Biochemist: The target is a DUF2007 domain-containing protein from Bacteroidota: MNKDWEKVLTTKLPHQAALAKAKLAEQDIDAVIINKQSSAYPMFGMHEVYVPVKNAIIARLIIEHETTNS

The starting nanobody, numbered sequentially along its chain, is: AVQLQASGGGFVQPGGSLRLSCAASGFTFSSYTMGWFRQAPGKEREFVSAIYAVTGRTYYADSVKGRFTISRDNSKNTVYLQMNSLRAEDTATYYCAALMGIPGDLNLAEDYTYWGQGTQVTVSS

In silico complex, binder last:
Amino acid sequence: MNKDWEKVLTTKLPHQAALAKAKLAEQDIDAVIINKQSSAYPMFGMHEVYVPVKNAIIARLIIEHETTNS
Amino acid sequence: AVQLQASGGGFVQPGGSLRLSCAASGFTFSSYTMGWFRQAPGKEREFVSAIYAVTGRTYYADSVKGRFTISRDNSKNTVYLQMNSLRAEDTATYYCAALMGIPGDLNLAEDYTYWGQGTQVTVSS
């Protein structure tokens, strides 16, 4: 089974990615976290959260409500 | 190929208004957070505004709140920045940027994947 995945969150904070995955799981949405190490940020990396395309709109809604920026 | 084409800049007197547009192609516009950044000569690039993809929630730098309004039209794959009550300190090259999903920090330019070429805004009496 080969399904398209979409990114719904990019963060340097691993706990923010983990929280997002947990919140999505509460709504029965599969999520995976990919850590993309880069030479510009070797100590922290970049964490990306992906969901299946079929869930992407709902997943974005959930994450947009949970993520407040000031 | 992905393209962000910014336009609408120009020369304007203080107190004037301009509307910037950024037309997008090559990606699913409705899945992206859109943002505006600006950079004046000799200064670091700074965050101006952003708009979320699904909720349409908007965010503004303190220096532009109440004067600038970001909006998006998903049917035209375009994000806009309405700039009112312009001041000399708003003089900069304005760049639109895009990120699939949400950045953990809207202010971090390095989190945005796609960038437009910029459009010059000059506010001078």

Structural biologist: Every structure and binding effect here is a computed prediction, not a measurement.

Biochemist: The first mutant changes the binder's Val54 to Ile and Leu106 to Val. Val54, in CDR2, rests against target Arg60, Leu61 and Glu64, with a backbone hydrogen bond to that glutamate. Leu106, in CDR3, touches target Asn69. Is this pair predicted to strengthen or weaken binding?

Structural biologist: It is predicted to strengthen it, so this becomes our reference, the design to build on and compare against. Ile54 keeps the same contacts, Val106 adds a backbone hydrogen bond to target Asn69, and binder Leu99 now meets target Thr10. The shorter valine may let CDR3 settle closer, though this mutant cannot separate the mutations.

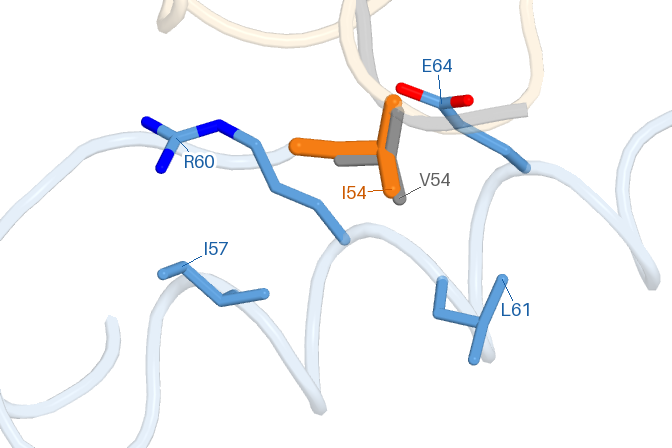
Val54 to Ile, with the old side chain gray, the new one orange, and target Ile57, Arg60, Leu61 and Glu64 blue. The close-ups each come from a single predicted structure, whose polar contacts are dashed; the description keeps to bonds found in a majority of the models.

Biochemist: In CDR3, Met100 lies against target Glu6 and Lys7. Binder Ile102 pairs its backbone with target Val8 and Thr10 and nestles among Leu9, Ile63, Glu64 and Thr67. Does Met100 to Phe with Ile102 to Val make a weaker binder?

Structural biologist: Yes, far weaker by prediction, with no reliable bound arrangement. Valine may underfill the space between the target's strand and helix, or the rigid ring may fit less well than flexible methionine.

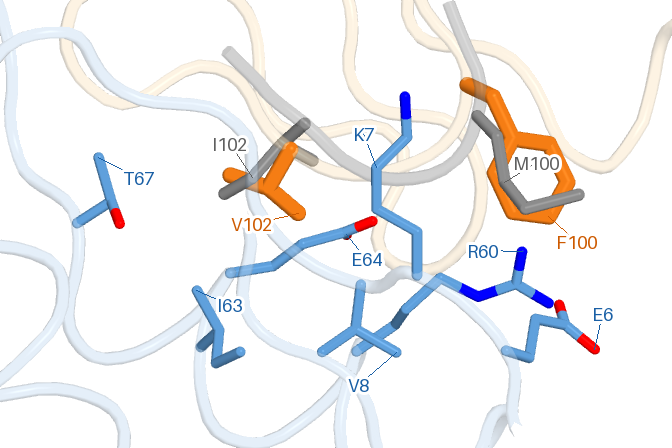
Met100 to Phe and Ile102 to Val, beside target Glu6, Lys7, Val8, Ile63 and Thr67.

Biochemist: Binder Val106 touches target Asn69 and bonds to it through its backbone. What is the verdict on Val106 to Leu?

Structural biologist: Detrimental in the prediction, and the binder's placement becomes uncertain. Since Ile54 is retained, this shows that valine itself contributes. Its compact, branched side chain may position the backbone for that hydrogen bond.

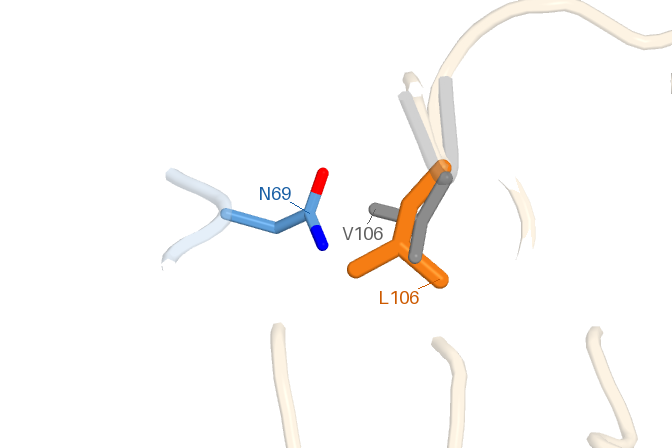
Val106 to Leu, beside target Asn69.

Biochemist: In CDR3, Leu99 contacts target Thr10, while Asp111 only grazes target Thr10, Lys12 and Met46. Does Leu99 to Phe with Asp111 to Glu weaken or strengthen binding?

Structural biologist: It greatly weakens predicted binding and leaves no trustworthy contacts to read. The ring might crowd the target's strand, or glutamate might push its charge toward nonpolar surface.

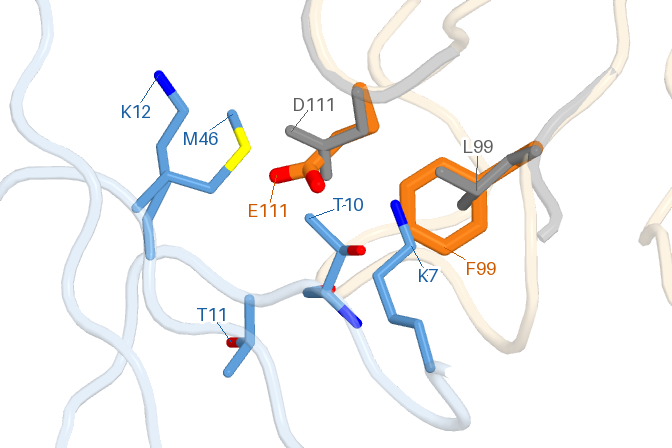
Leu99 to Phe and Asp111 to Glu, overlaid on the reference pose with target Lys7, Thr10, Lys12 and Met46.

Biochemist: Tyr52 in CDR2 leans on target Glu64 and hydrogen-bonds to Asn69, and binder Ile102 sits between strand and helix. Does Tyr52 to Arg with Ile102 to Val hurt binding?

Structural biologist: Yes, predicted binding suffers badly, and the complex is poorly defined. Arginine probably cannot reproduce the ring's packing. Both mutants carrying Val102 fare poorly, which casts suspicion on it, but neither isolates it.

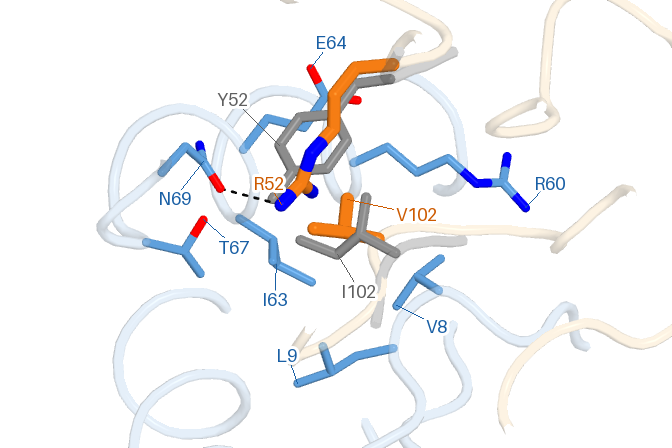
Tyr52 to Arg and Ile102 to Val, near target Leu9, Ile63, Glu64, Thr67 and Asn69.

Biochemist: Binder Met100 lies along target Glu6 and Lys7, and Pro103, also in CDR3, brushes target Leu9, Thr10, Thr67 and Asn69. Could Met100 to Trp with Pro103 to Glu cost the binder some grip?

Structural biologist: Yes, the modelled grip loosens sharply, and no convincing pose emerges. Tryptophan may be too bulky. Proline, despite its light contact, may also shape the backbone so that its neighbours can pair with the target's strand.

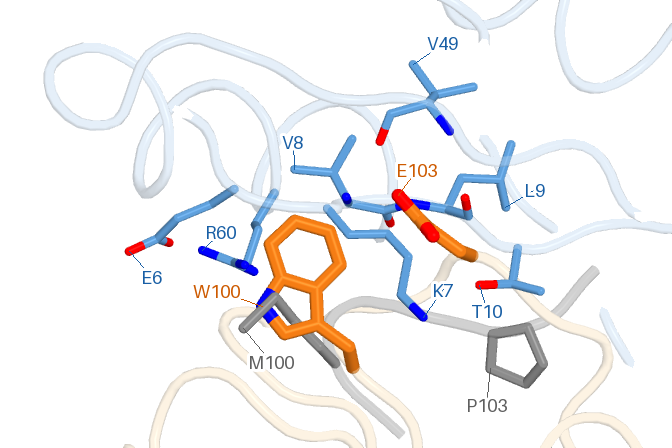
Met100 to Trp and Pro103 to Glu, overlaid on the reference pose with target Glu6, Lys7, Leu9 and Thr10.

Biochemist: Binder Tyr52 and Val106 both hydrogen-bond to target Asn69, and the tyrosine also covers target Glu64. Is Tyr52 to Ile with Val106 to Pro predicted to strengthen or weaken binding?

Structural biologist: It is predicted to weaken it greatly. The geometry is unresolved, but isoleucine lacks tyrosine's hydroxyl, and proline restricts the backbone and has no amide hydrogen. Either could disturb the bonding around target Asn69.

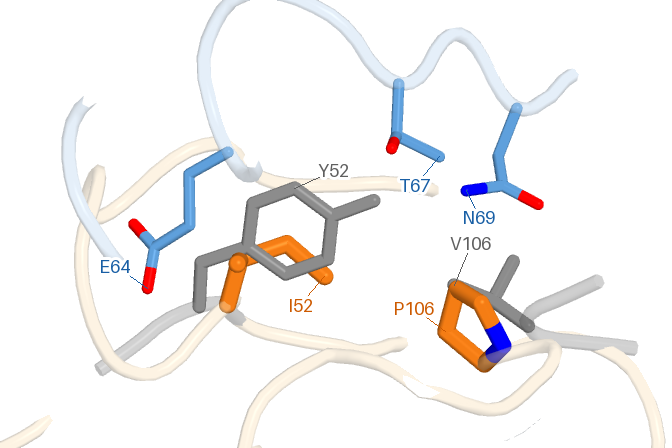
Tyr52 to Ile and Val106 to Pro, overlaid on the reference pose with target Glu64, Thr67 and Asn69.

Biochemist: Ala53 in CDR2 offers a backbone hydrogen bond to target Glu64. Does Ala53 to Asn make a weaker binder?

Structural biologist: Yes, much weaker in the prediction, which no longer places the binder with confidence. Asparagine could in principle make the same backbone bond, so I suspect its larger side chain crowds or reshapes the turn cradling the glutamate.

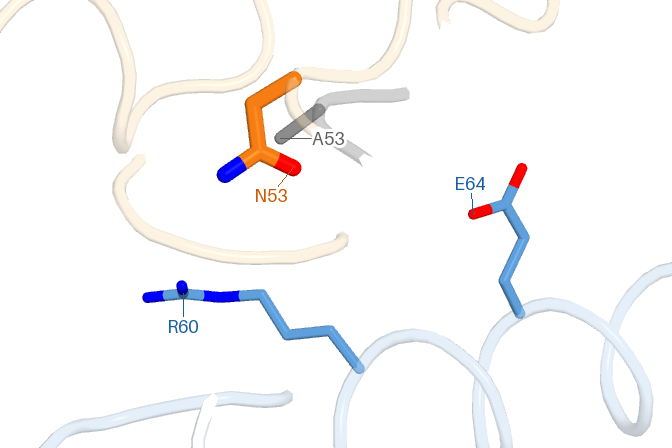
Ala53 to Asn, beside target Arg60 and Glu64.

Biochemist: Nearby, binder Thr55 bonds to target Glu64 through both backbone and side chain, and rests against it and His65. What is the verdict on Thr55 to His?

Structural biologist: Strongly detrimental, as computed, with no dependable pose. Threonine's small hydroxyl seems well placed for the carboxylate, and a larger imidazole probably cannot bond from the same spot.

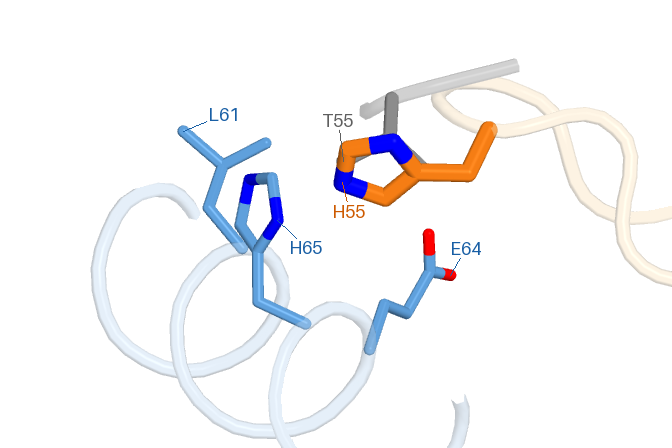
Thr55 to His, beside target Leu61, Glu64 and His65.

Biochemist: Binder Ile102 pairs with the backbone of target Val8 and Thr10, while binder Val106 holds target Asn69. Does Ile102 to Pro with Val106 to Leu weaken or strengthen binding?

Structural biologist: It severely weakens predicted binding, leaving the interface uncertain. Proline cannot donate the backbone hydrogen bond that strand pairing needs. But Leu106 is already unfavorable alone, so proline's share is unclear.

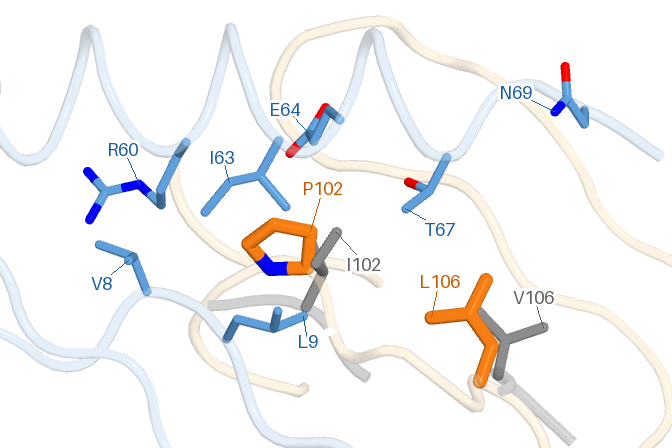
Ile102 to Pro and Val106 to Leu, near target Val8, Leu9, Ile63, Thr67 and Asn69.

Biochemist: Those same binder side chains touch target Leu9, Ile63, Glu64 and Thr67 from position 102, and target Asn69 from 106. Does Ile102 to Leu with Val106 to Asn hurt binding?

Structural biologist: Yes, it is expected to hurt a great deal, and there is no credible pose to inspect. Both mutations remove branching next to the backbone, which may matter for packing or loop shape.

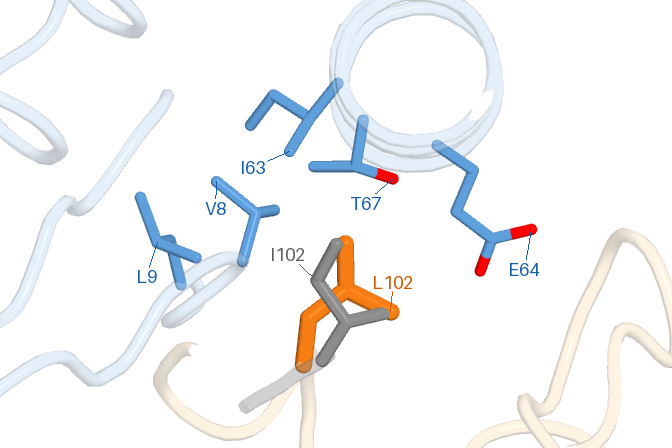
Ile102 to Leu, among target Val8, Leu9, Ile63, Glu64 and Thr67.

Biochemist: Binder Asp111 makes only glancing contact with target Thr10, Lys12 and Met46. Could Asp111 to Leu cost the binder some grip?

Structural biologist: No, the predicted grip tightens greatly, and this becomes the reference. Leu111 settles against target Lys12 and Met46. A nearby lysine might seem to call for an acid, but its hydrocarbon stem and the methionine offer a greasy patch. Leucine probably covers it without the cost of stripping water from a charge.

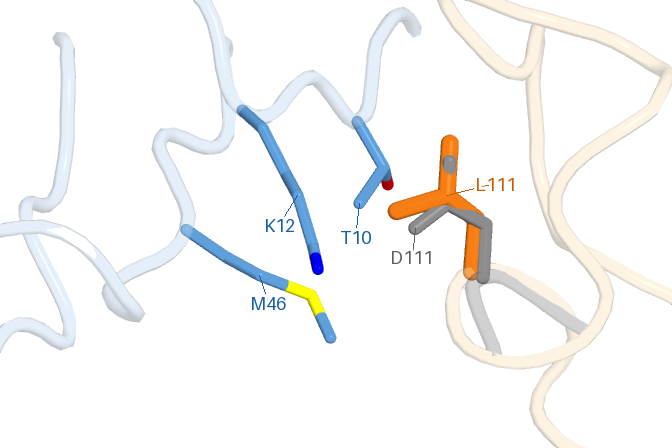
Asp111 to Leu, beside target Thr10, Lys12 and Met46.

Biochemist: In this reference, Glu110 in CDR3 lies against target Lys12 and forms a salt bridge with it, while binder Leu111 covers that patch. Is Glu110 to Asp with Leu111 to Asp predicted to strengthen or weaken binding?

Structural biologist: It is predicted to weaken it greatly, with no clear binding mode. Giving up the leucine could explain that alone. The shorter Asp110 may also struggle to reach the lysine, but its effect is not isolated.

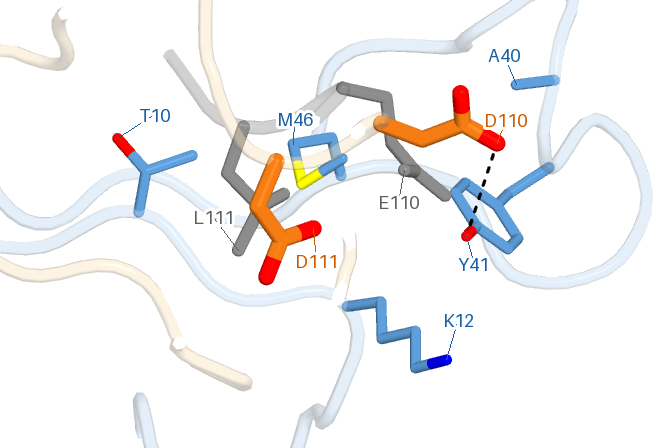
Glu110 to Asp and Leu111 to Asp, near target Thr10, Lys12, Tyr41 and Met46.

Biochemist: Binder Val106 still touches and hydrogen-bonds to target Asn69. With Leu111 present, does Val106 to Leu make a weaker binder?

Structural biologist: Yes, far weaker as modelled. Leu106 has no consistent contact with the target, and binder Met100 loses touch with target Glu6. That suggests the larger side chain shifts other parts of CDR3 too.

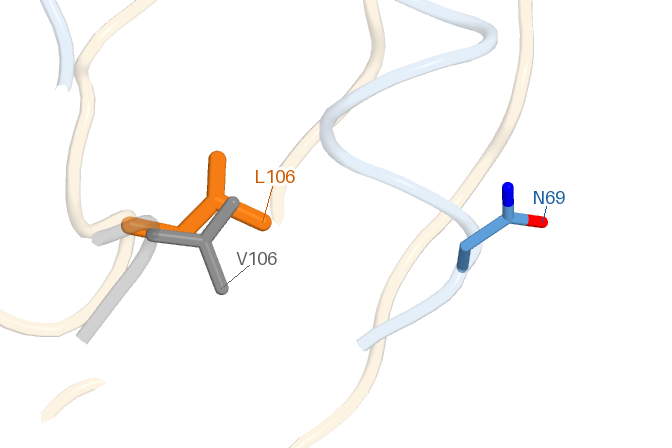
Val106 to Leu, shown with target Asn69.

Biochemist: Ser31 in CDR1 skims target Glu6 and Arg60, and binder Met100 rests on target Glu6 and Lys7. What is the verdict on Ser31 to Leu with Met100 to Phe?

Structural biologist: Highly detrimental by prediction, and the pose is unreliable. Leucine may sit poorly beside those charges. Every mutant with an aromatic residue at binder position 100 fares badly, though each carries another mutation.

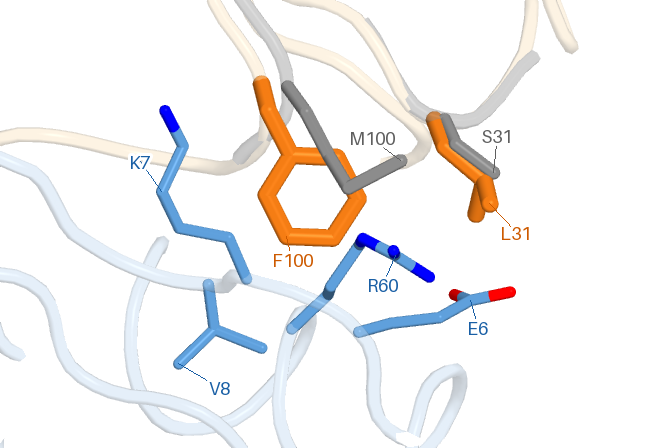
Ser31 to Leu and Met100 to Phe, overlaid on the reference pose with target Glu6, Lys7, Val8 and Arg60.

Biochemist: Binder Ser31 has those same faint contacts, and Arg57 in CDR2 hydrogen-bonds to the backbone of target Thr67. Does Ser31 to Asn with Arg57 to Ser weaken or strengthen binding?

Structural biologist: It sharply weakens computed binding, and the binder's position is in doubt. Ser57 is probably too short to reach the target's backbone, although Asn31 could also contribute.

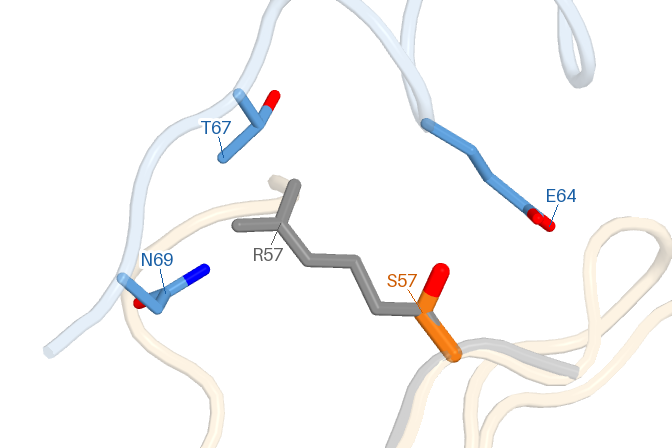
Arg57 to Ser, overlaid on the reference pose with target Glu64, Thr67 and Asn69.

Biochemist: In CDR3, Leu99 sits against target Thr10, and Thr113 scarcely reaches target Lys7. Does Leu99 to Asp with Thr113 to Asp hurt binding?

Structural biologist: No, it is predicted to help, and this becomes the reference. Both aspartates form salt bridges with target Lys7, and Asp99 also hydrogen-bonds to target Thr10. Asp113 lies near the like charge of target Glu48, a cost that the gains apparently outweigh. Neither mutation can take the credit alone.

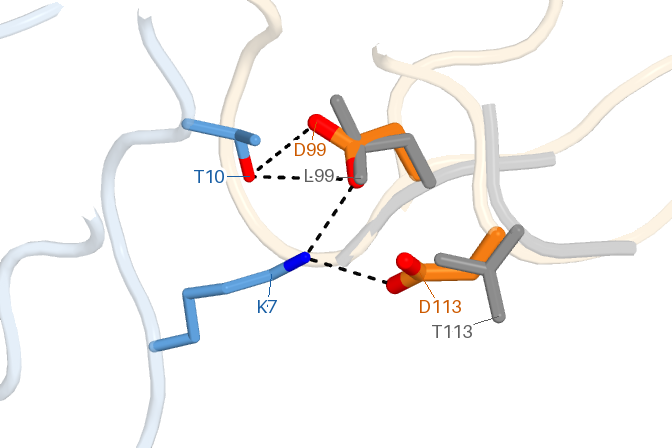
Leu99 to Asp and Thr113 to Asp, beside target Lys7 and Thr10.

Biochemist: Which design comes out best overall?

Structural biologist: That one, carrying Ile54, Asp99, Val106, Leu111 and Asp113. It is predicted to bind far better than the start, with moderate confidence in its interface. Its sequence is: AVQLQASGGGFVQPGGSLRLSCAASGFTFSSYTMGWFRQAPGKEREFVSAIYAITGRTYYADSVKGRFTISRDNSKNTVYLQMNSLRAEDTATYYCAADMGIPGDVNLAELYDYWGQGTQVTVSS

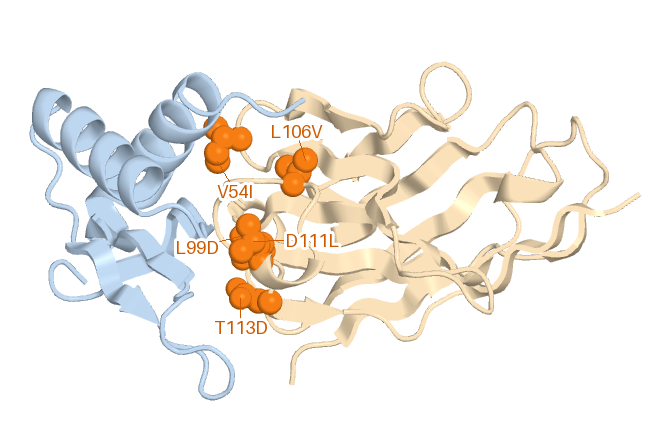
The whole final complex, with the target pale blue, the binder pale orange, and side chains that differ from the start as orange spheres.

Biochemist: So what does this target want from a binder?

Structural biologist: The predictions favor a CDR3 whose backbone, at Ile102 and Gly104, pairs with the target strand carrying Val8 and Thr10, while the isoleucine fills the space beside the helix. CDR2 surrounds target Glu64, using small Ala53, nonpolar Ile54 and the hydroxyl of Thr55. Binder Tyr52 and a compact Val106 hold target Asn69.

They also favor nonpolar leucine at binder position 111, against target Thr10, Thr11, Lys12 and Met46, and acids where they can form salt bridges: Glu110 with target Lys12, and Asp99 and Asp113 together with target Lys7.

The clearest things to avoid in the binder are Asn53, His55, Leu106 and Asp111. Aromatics at 100 and replacements for Tyr52, Arg57, Ile102 or Pro103 also look unfavorable in the predictions, though that evidence comes only from paired mutations.